Side-chain replacements in a minibinder against a TnsA endonuclease N-terminal domain

The target is a TnsA endonuclease N-terminal domain-containing protein from Glaciecola sp.: MLKHPLRSHFTSRFALLYAALLESKNSVLSYVPRPYKIAYQKTFYYPDVHVTTKKTRFVVDIVPASLSGNVKSAGPSIEEKNAFFSAVDISYKVITTKEIINKQIKAESWLDIVQRLYLARPIDTDFEYKTILTLCGYGKTNTTLYKILEDASELDIYRAEIALLRLVFDGRLKIDVSKHSFNHHTKVSAK

The starting binder has 93 residues: MSKKYILRIKGYTLDPDGNVVSYDEDLSSEEEFDTLKEMLEAFLKSSKENKFDGPHEFILSSKDPKDPENFKVEFFPYPEVAKEFVTSALKKQ

Here is the predicted structure of the unmutated complex.
Amino acid sequence: MLKHPLRSHFTSRFALLYAALLESKNSVLSYVPRPYKIAYQKTFYYPDVHVTTKKTRFVVDIVPASLSGNVKSAGPSIEEKNAFFSAVDISYKVITTKEIINKQIKAESWLDIVQRLYLARPIDTDFEYKTILTLCGYGKTNTTLYKILEDASELDIYRAEIALLRLVFDGRLKIDVSKHSFNHHTKVSAK
Amino acid sequence: MSKKYILRIKGYTLDPDGNVVSYDEDLSSEEEFDTLKEMLEAFLKSSKENKFDGPHEFILSSKDPKDPENFKVEFFPYPEVAKEFVTSALKKQ
């Protein structure tokens, strides 16, 4: 993961999938899983994630879909958590496991993307990055990864793929992974 | 009149697996304050002076266990999260 502290630990698969969705958002600057322990109203709990964006800070609790109507048994109530975080100018959000699973294809695709980008950290692709960005123009061409790589055939394919993923991570290219896993046929658009 | 808020800071050294190897008394402190604002400001001052390089535990708490608004927040080992939390809390003061 690229936007969280290196020593972070995820407590569940759902927390990992949610982190992948956060990695996909340009507005998200960083996030911290299990960021701190809060004792309040004679109970205590650990929030699942603390998220920092360009404009706001918010805290998320991930709850099982089977408990969505009865949001929990341990720790402060939702109302108490809202009151606590409001007092410190932090927004509080509850996200169900169902909401995360509904975006599982996107989340898993972004886990793959960030893993590839993490492994590619020492590789400089500034030339390939600018070349691909120029080839895509600033037009709104709907194309695929395969077509972009074909049009950039002068570049080393491995380096071109890294540069393309960097453009996606930076938000200069957008991918559609809502219904299909990330692959060479994934639709890509500028902006 | 007794102080109402406590800021506790503990410095640590971790091994590569993330286990605490030692507690560093020279990087540790405990201080009491009359107001929440004073405690939060003291944390930010300490953060600027010490940079909090390496893992730390920060405990921000109220002292009165009978107060229904009694709270305690424990940050470990992420100094940046504590700084963000305190900065947000100060905006409300």

The site combines a target strand around K37 and A39, a hydrophobic patch of Y36, F84, V88 and I90, and a polar group of H50, T52 and R57. The binder pairs its fifth strand with the target strand and lays its second helix across the patch. Every structure and outcome here is a prediction, and no binding has been measured. Each trial is compared with the reference, the best design so far, initially the starting binder.

Trial 1 makes the replacement E84→D in the binder's second helix, where the glutamate hydrogen-bonds to target H50 and T52 and rests against T52. The binder is now predicted to bind the target more readily, and this design becomes the reference. D84 keeps those hydrogen bonds and adds a salt bridge, a backbone hydrogen bond and packing with target R57. Binder Y78 also gains contact with target S8, and binder S88 with R57. The shorter side chain probably positions its carboxylate better for the arginine.

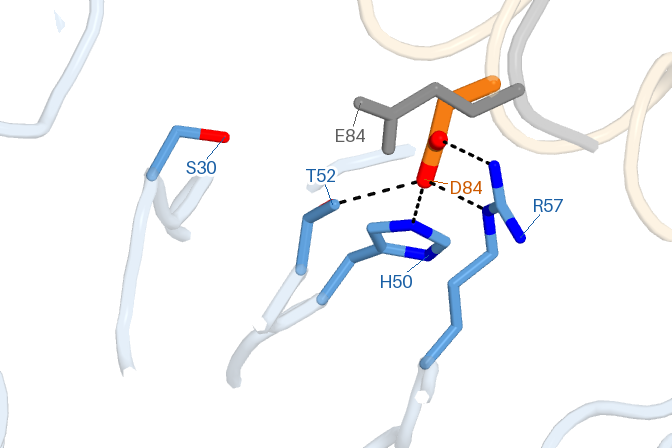
E84→D, with the old side chain in gray, the new one in orange, and target S30, H50, T52 and R57 in blue. Dashes in these pictures mark polar contacts in a single prediction; the text goes by what most predictions agree on, which may be fewer bonds.

Trial 2 combines V73→N and F85→V. Binder V73, on the pairing strand, lies against target Y36 and F84, while binder F85, on the helix, covers target Y36, F84, V88 and I90. Modelled binding suffers badly, and the reference stays. No reliable bound arrangement emerges. A polar amide and a much smaller side chain probably both cover this hydrophobic patch poorly, though their effects cannot be separated.

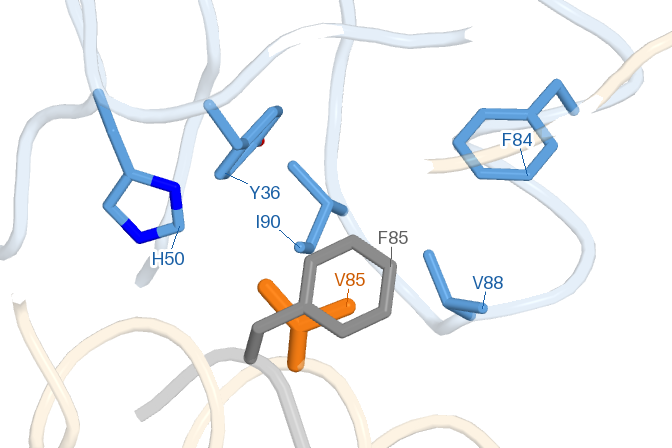
F85→V with target Y36, H50, F84, V88 and I90.

Trial 3 combines P55→A and K92→A. Binder P55 is a loop residue with no consistent target contact, and K92, at the helix end, lies against target A87, V88 and D89. Following these replacements, predicted binding is enhanced, and both join D84 in the new reference. A55 stays off the interface, A92 touches only target V88, and binder Y78 gains contact with target P35. Alanine may suit the helix end and its nonpolar neighbor, or the altered loop may help the fold. Neither replacement can be credited alone.

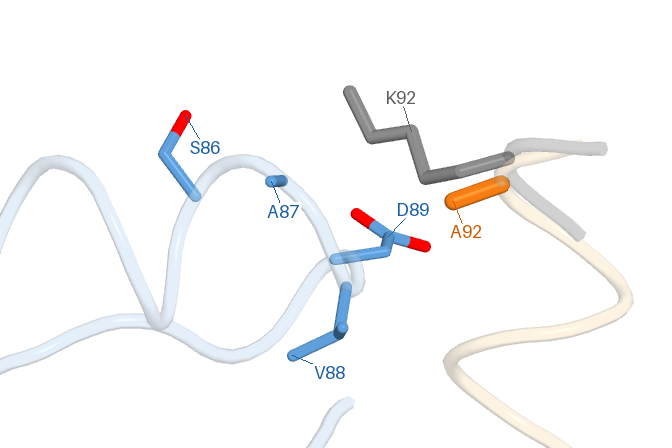
K92→A with target S86, A87, V88 and D89.

Trial 4 makes E74→T on the pairing strand, where the glutamate lies against target K37 and their backbones hydrogen-bond. With this replacement, predicted binding holds steady, and the reference keeps E74. Threonine preserves both interactions. Strand pairing uses main-chain atoms, which probably explains why the negative charge is dispensable.

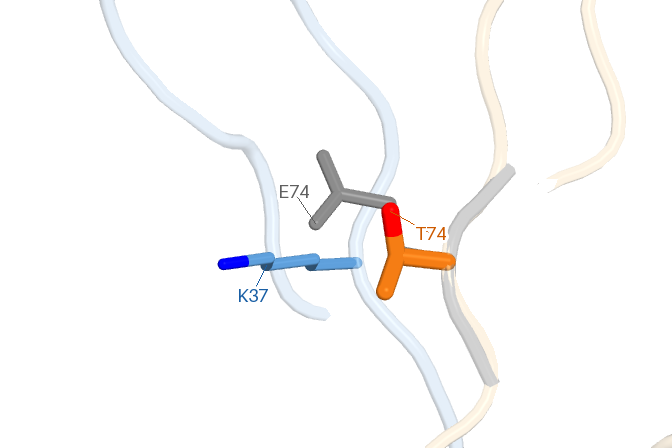
E74→T with target K37.

Trial 5 makes F75→M, removing a binder ring that sits against target Y36. Should this replacement be made, recognition of the target is expected to deteriorate sharply, so F75 stays. Methionine still touches Y36, binder E69 gains contact with target Q41, and binder E74 forms a salt bridge with target K37. These contacts do not explain the loss, but a flexible chain may fit the tyrosine less well than a flat, rigid ring.

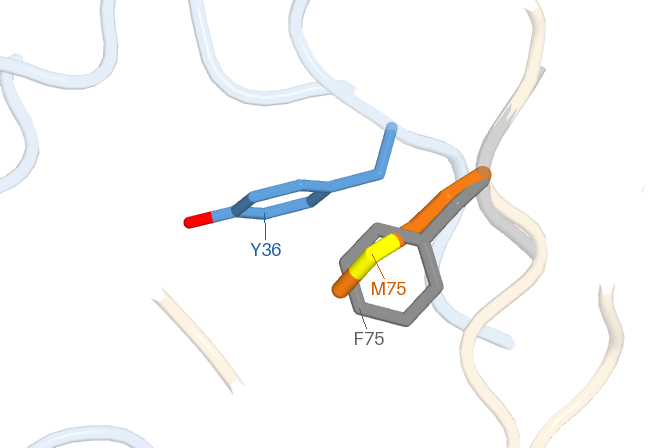
F75→M with target Y36.

Trial 6 combines P68→M and E74→R. Binder P68, in a loop, makes a backbone hydrogen bond to target Q41, and E74 pairs with target K37. The binder is now predicted to bind less readily, and the reference is unchanged. M68 has no lasting target contact. R74 keeps the pairing but brings a positive charge near K37, while binder K72 gains packing on target A39. Charge repulsion, a loop loosened by losing proline, or both could be responsible.

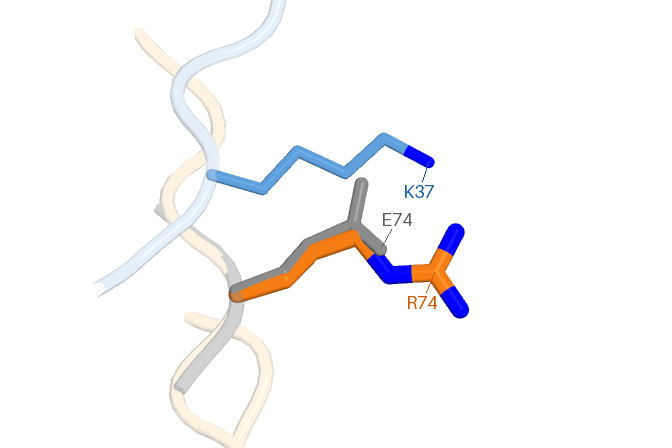
E74→R with target K37.

Trial 7 combines E69→Q and F75→W. In the reference, binder E69 hydrogen-bonds from its loop to target Y40, and F75 rests on target Y36. The pair is predicted to hurt binding severely and is not kept. Q69 loses its hold on the target, while W75 still meets Y36. Given the methionine result, a poor fit of the larger ring is plausible, although the lost hydrogen bond could contribute.

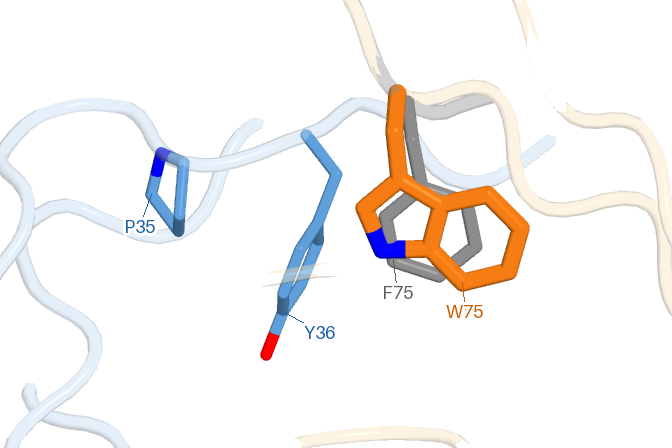
F75→W with target P35 and Y36.

Trial 8 makes D17→S in a binder loop that only grazes target R7. Following the replacement, computed binding is essentially unaltered, and D17 stays. Serine is just as marginal, and binder D84 picks up packing on target T52. The aspartate seems too peripheral for its charge to matter.

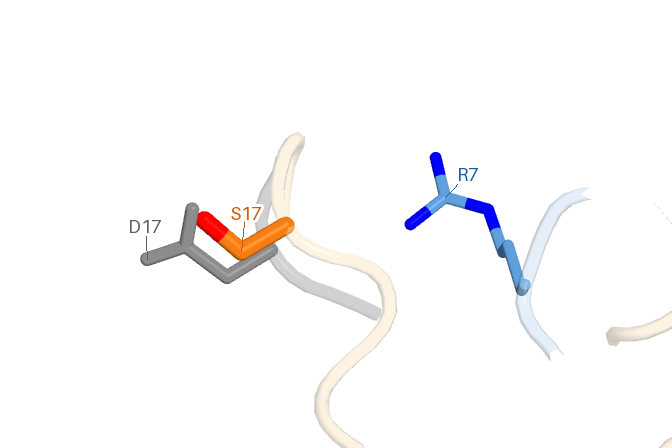
D17→S with target R7.

Trial 9 combines Y78→F and D84→Y. Binder Y78, in the loop before the helix, nestles against target P5, S8, V32 and P35, and D84 engages target H50, T52 and R57. With both replacements, predicted binding weakens greatly, and the reference stands. F78 keeps the tyrosine's partners. Y84 packs on target R57 and I90 and hydrogen-bonds to target D89, but loses the salt bridge and the bonds to H50 and T52. Binder F76 gains contact with target P35 and Y36, while binder F71, V73 and V81 lose contact with target F84, Y36 and P35, respectively. Bulk in place of the small acid is the likelier cause, though it is not tested alone.

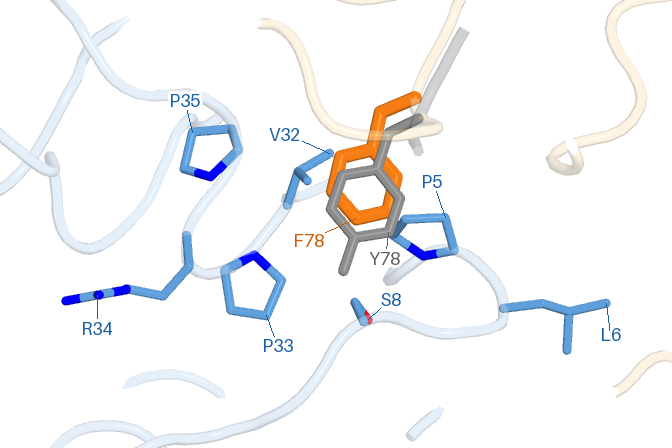
Y78→F with target P5, L6, S8, V32, P33, R34 and P35.

Trial 10 combines F75→Y and S88→F. Binder F75 contacts target Y36, while binder S88, on the helix, fits against target R57 and I90 and hydrogen-bonds to the backbone of target V88 and D89. Should both be made, recognition is expected to deteriorate drastically, so neither is adopted. The model cannot place the binder with confidence. Phenylalanine lacks the serine's hydroxyl and may crowd the helix off the target, and the added hydroxyl at 75 may also fit poorly.

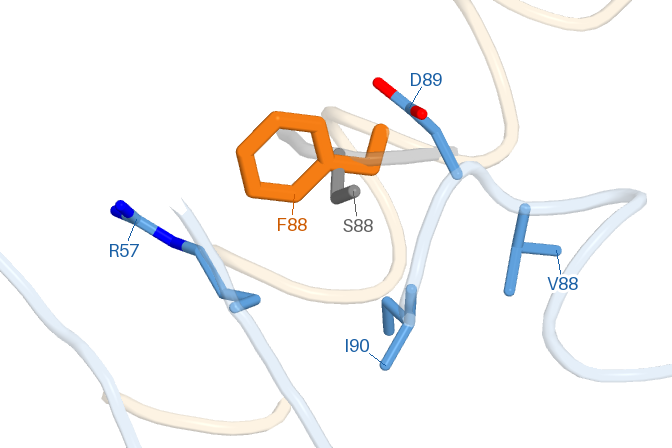
S88→F with target R57, V88, D89 and I90.

Trial 11 makes E74→Q, again at the binder residue paired with target K37. The binder is predicted to bind much as before, and E74 remains. Glutamine keeps the backbone bonding and the packing. As with threonine, an uncharged side chain appears sufficient here.

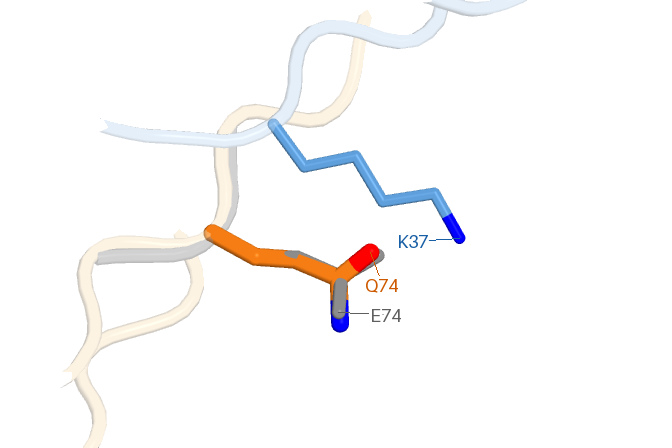
E74→Q with target K37.

Trial 12 makes A89→V in the binder helix, where the alanine touches target V88. Binding is computed to suffer heavily, so A89 stays. Valine still touches target V88, but binder A92 shifts from that residue to target D89, and binder V81 loses target P35. The branched side chain probably displaces a closely seated helix, and valine also favors helices less than alanine does.

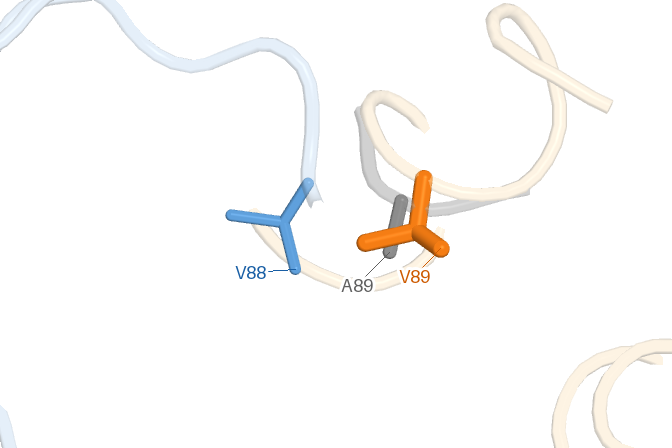
A89→V with target V88.

Trial 13 makes K72→S on the binder strand, where the lysine's backbone hydrogen-bonds to that of target A39. Following this replacement, predicted binding is about the same, and the reference keeps K72. Serine maintains the pairing, suggesting that the long, charged side chain contributes little.

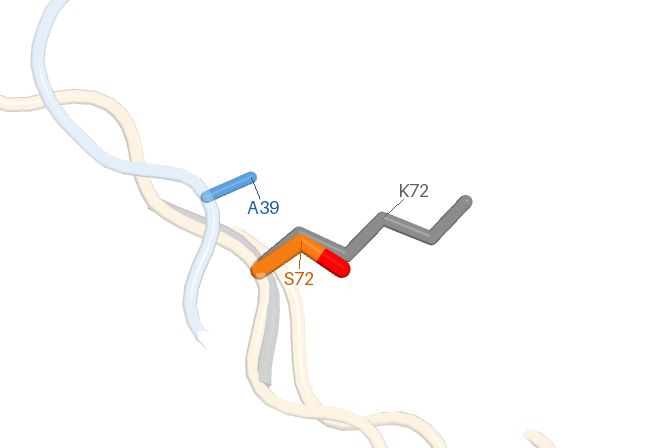
K72→S with target A39.

Trial 14 combines F75→Y and S88→T. Binder F75 lies on target Y36, and binder S88 contacts target R57, I90 and the backbone of V88 and D89. With this pair, modelled binding weakens drastically, and the reference is retained. No dependable complex is predicted. Threonine keeps a hydroxyl, but its extra methyl may not fit. Since this trial and trial 10 share Y75, the tyrosine could account for both results, leaving the tolerance of position 88 uncertain.

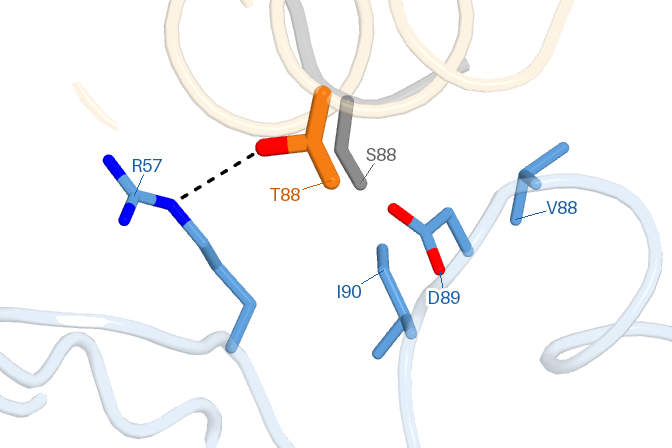
S88→T with target R57, V88, D89 and I90.

Trial 15 combines E74→R and Y78→K. Binder E74 pairs with target K37, and Y78 covers target P5, S8, V32 and P35. Should both be made, recognition is expected to deteriorate greatly, so the reference holds. R74 now pairs with and packs on target A39, suggesting that the strand has slipped. K78 hydrogen-bonds to the backbone of target P33 and R34 but keeps only P35 of the ring's partners. Lost aromatic packing and repulsion from K37 may both contribute.

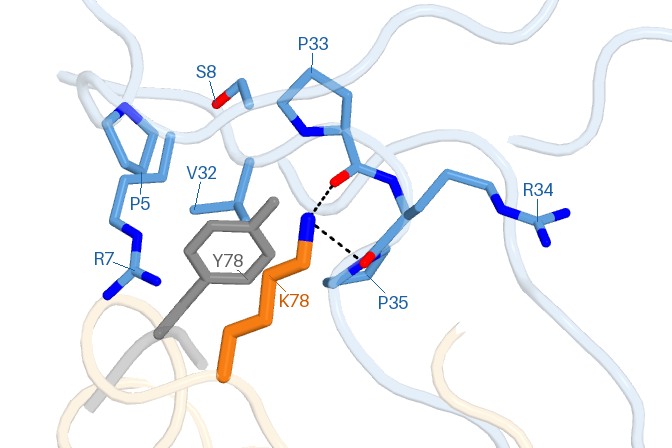
Y78→K with target P5, R7, S8, V32, P33, R34 and P35.

Trial 16 makes E69→D, shortening the binder side chain that hydrogen-bonds to target Y40. The binder is predicted to bind about as readily, and E69 stays. Aspartate only brushes target Y40 and Q41. The hydrogen bond therefore seems dispensable, which points toward W75 as the main cause in trial 7 without proving it.

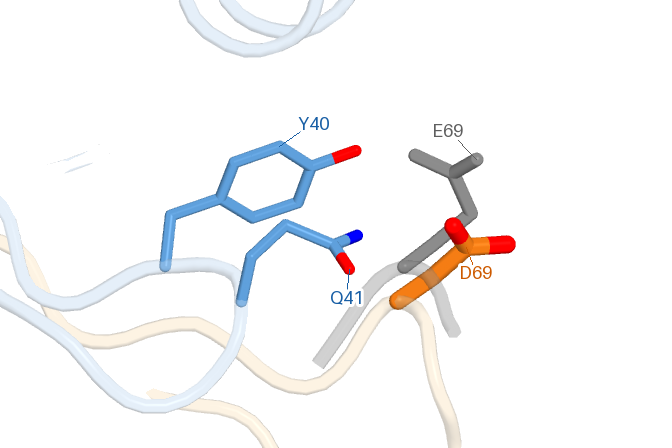
E69→D with target Y40 and Q41.

Trial 17 makes P16→T in the binder loop, where the proline scarcely reaches target R7. The replacement is predicted to neither help nor hurt binding and is not kept. T16 gains a backbone hydrogen bond to R7, but a bond at this probably exposed edge may do little more than displace water.

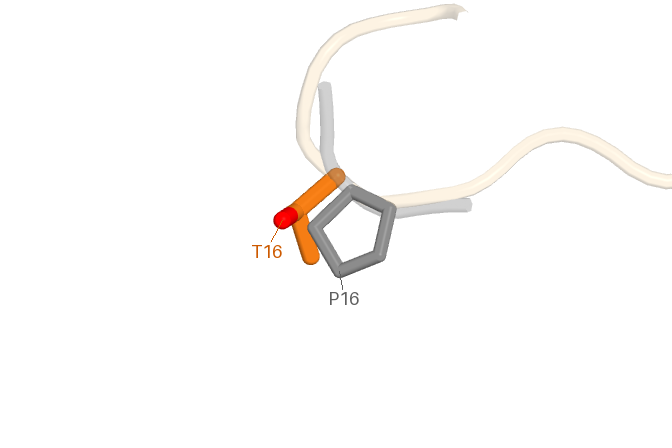
P16→T, with no target residue near enough to be drawn.

The best design overall is the reference from trial 3, carrying E84→D, P55→A and K92→A. Its interface is modelled with confidence, and it is predicted to bind far better than the starting binder.

Its sequence is: MSKKYILRIKGYTLDPDGNVVSYDEDLSSEEEFDTLKEMLEAFLKSSKENKFDGAHEFILSSKDPKDPENFKVEFFPYPEVAKDFVTSALKAQ

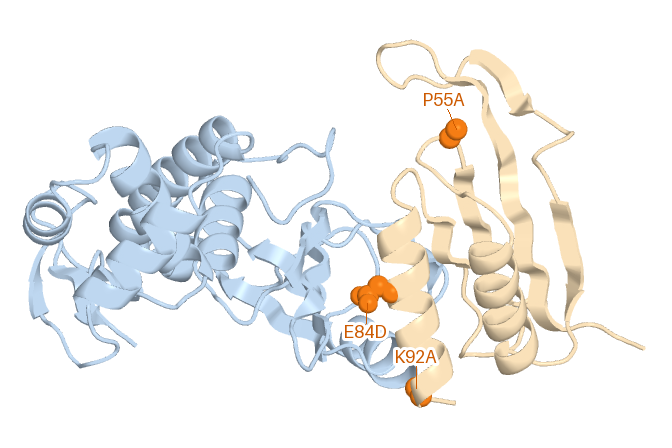
The whole final complex, with the target in pale blue, the binder in pale orange, and side chains that differ from the start as orange spheres.

The predictions favor a binder that pairs its strand with target K37 and A39 and covers the neighboring hydrophobic surface closely. Binder position 75 prefers phenylalanine against target Y36: methionine is strongly disfavored, as are the designs containing tryptophan or tyrosine. Combined replacements suggest keeping nonpolar V73 and large F85 over the patch around target F84, and an aromatic ring at 78 against target P5, V32 and P35.

Along the binder helix, the predictions favor aspartate at 84 for target H50, T52 and R57, and alanine at 89 against target V88. Serine at 88 is the cautious choice, and alanine at 92 is supported only together with alanine at 55. Binder positions 16, 17, 69, 72 and 74 tolerate the small or polar replacements tried singly. The changes to avoid are extra bulk on the helix face, loss of hydrophobic cover and, less certainly, a positive charge opposite target K37 or loss of binder P68.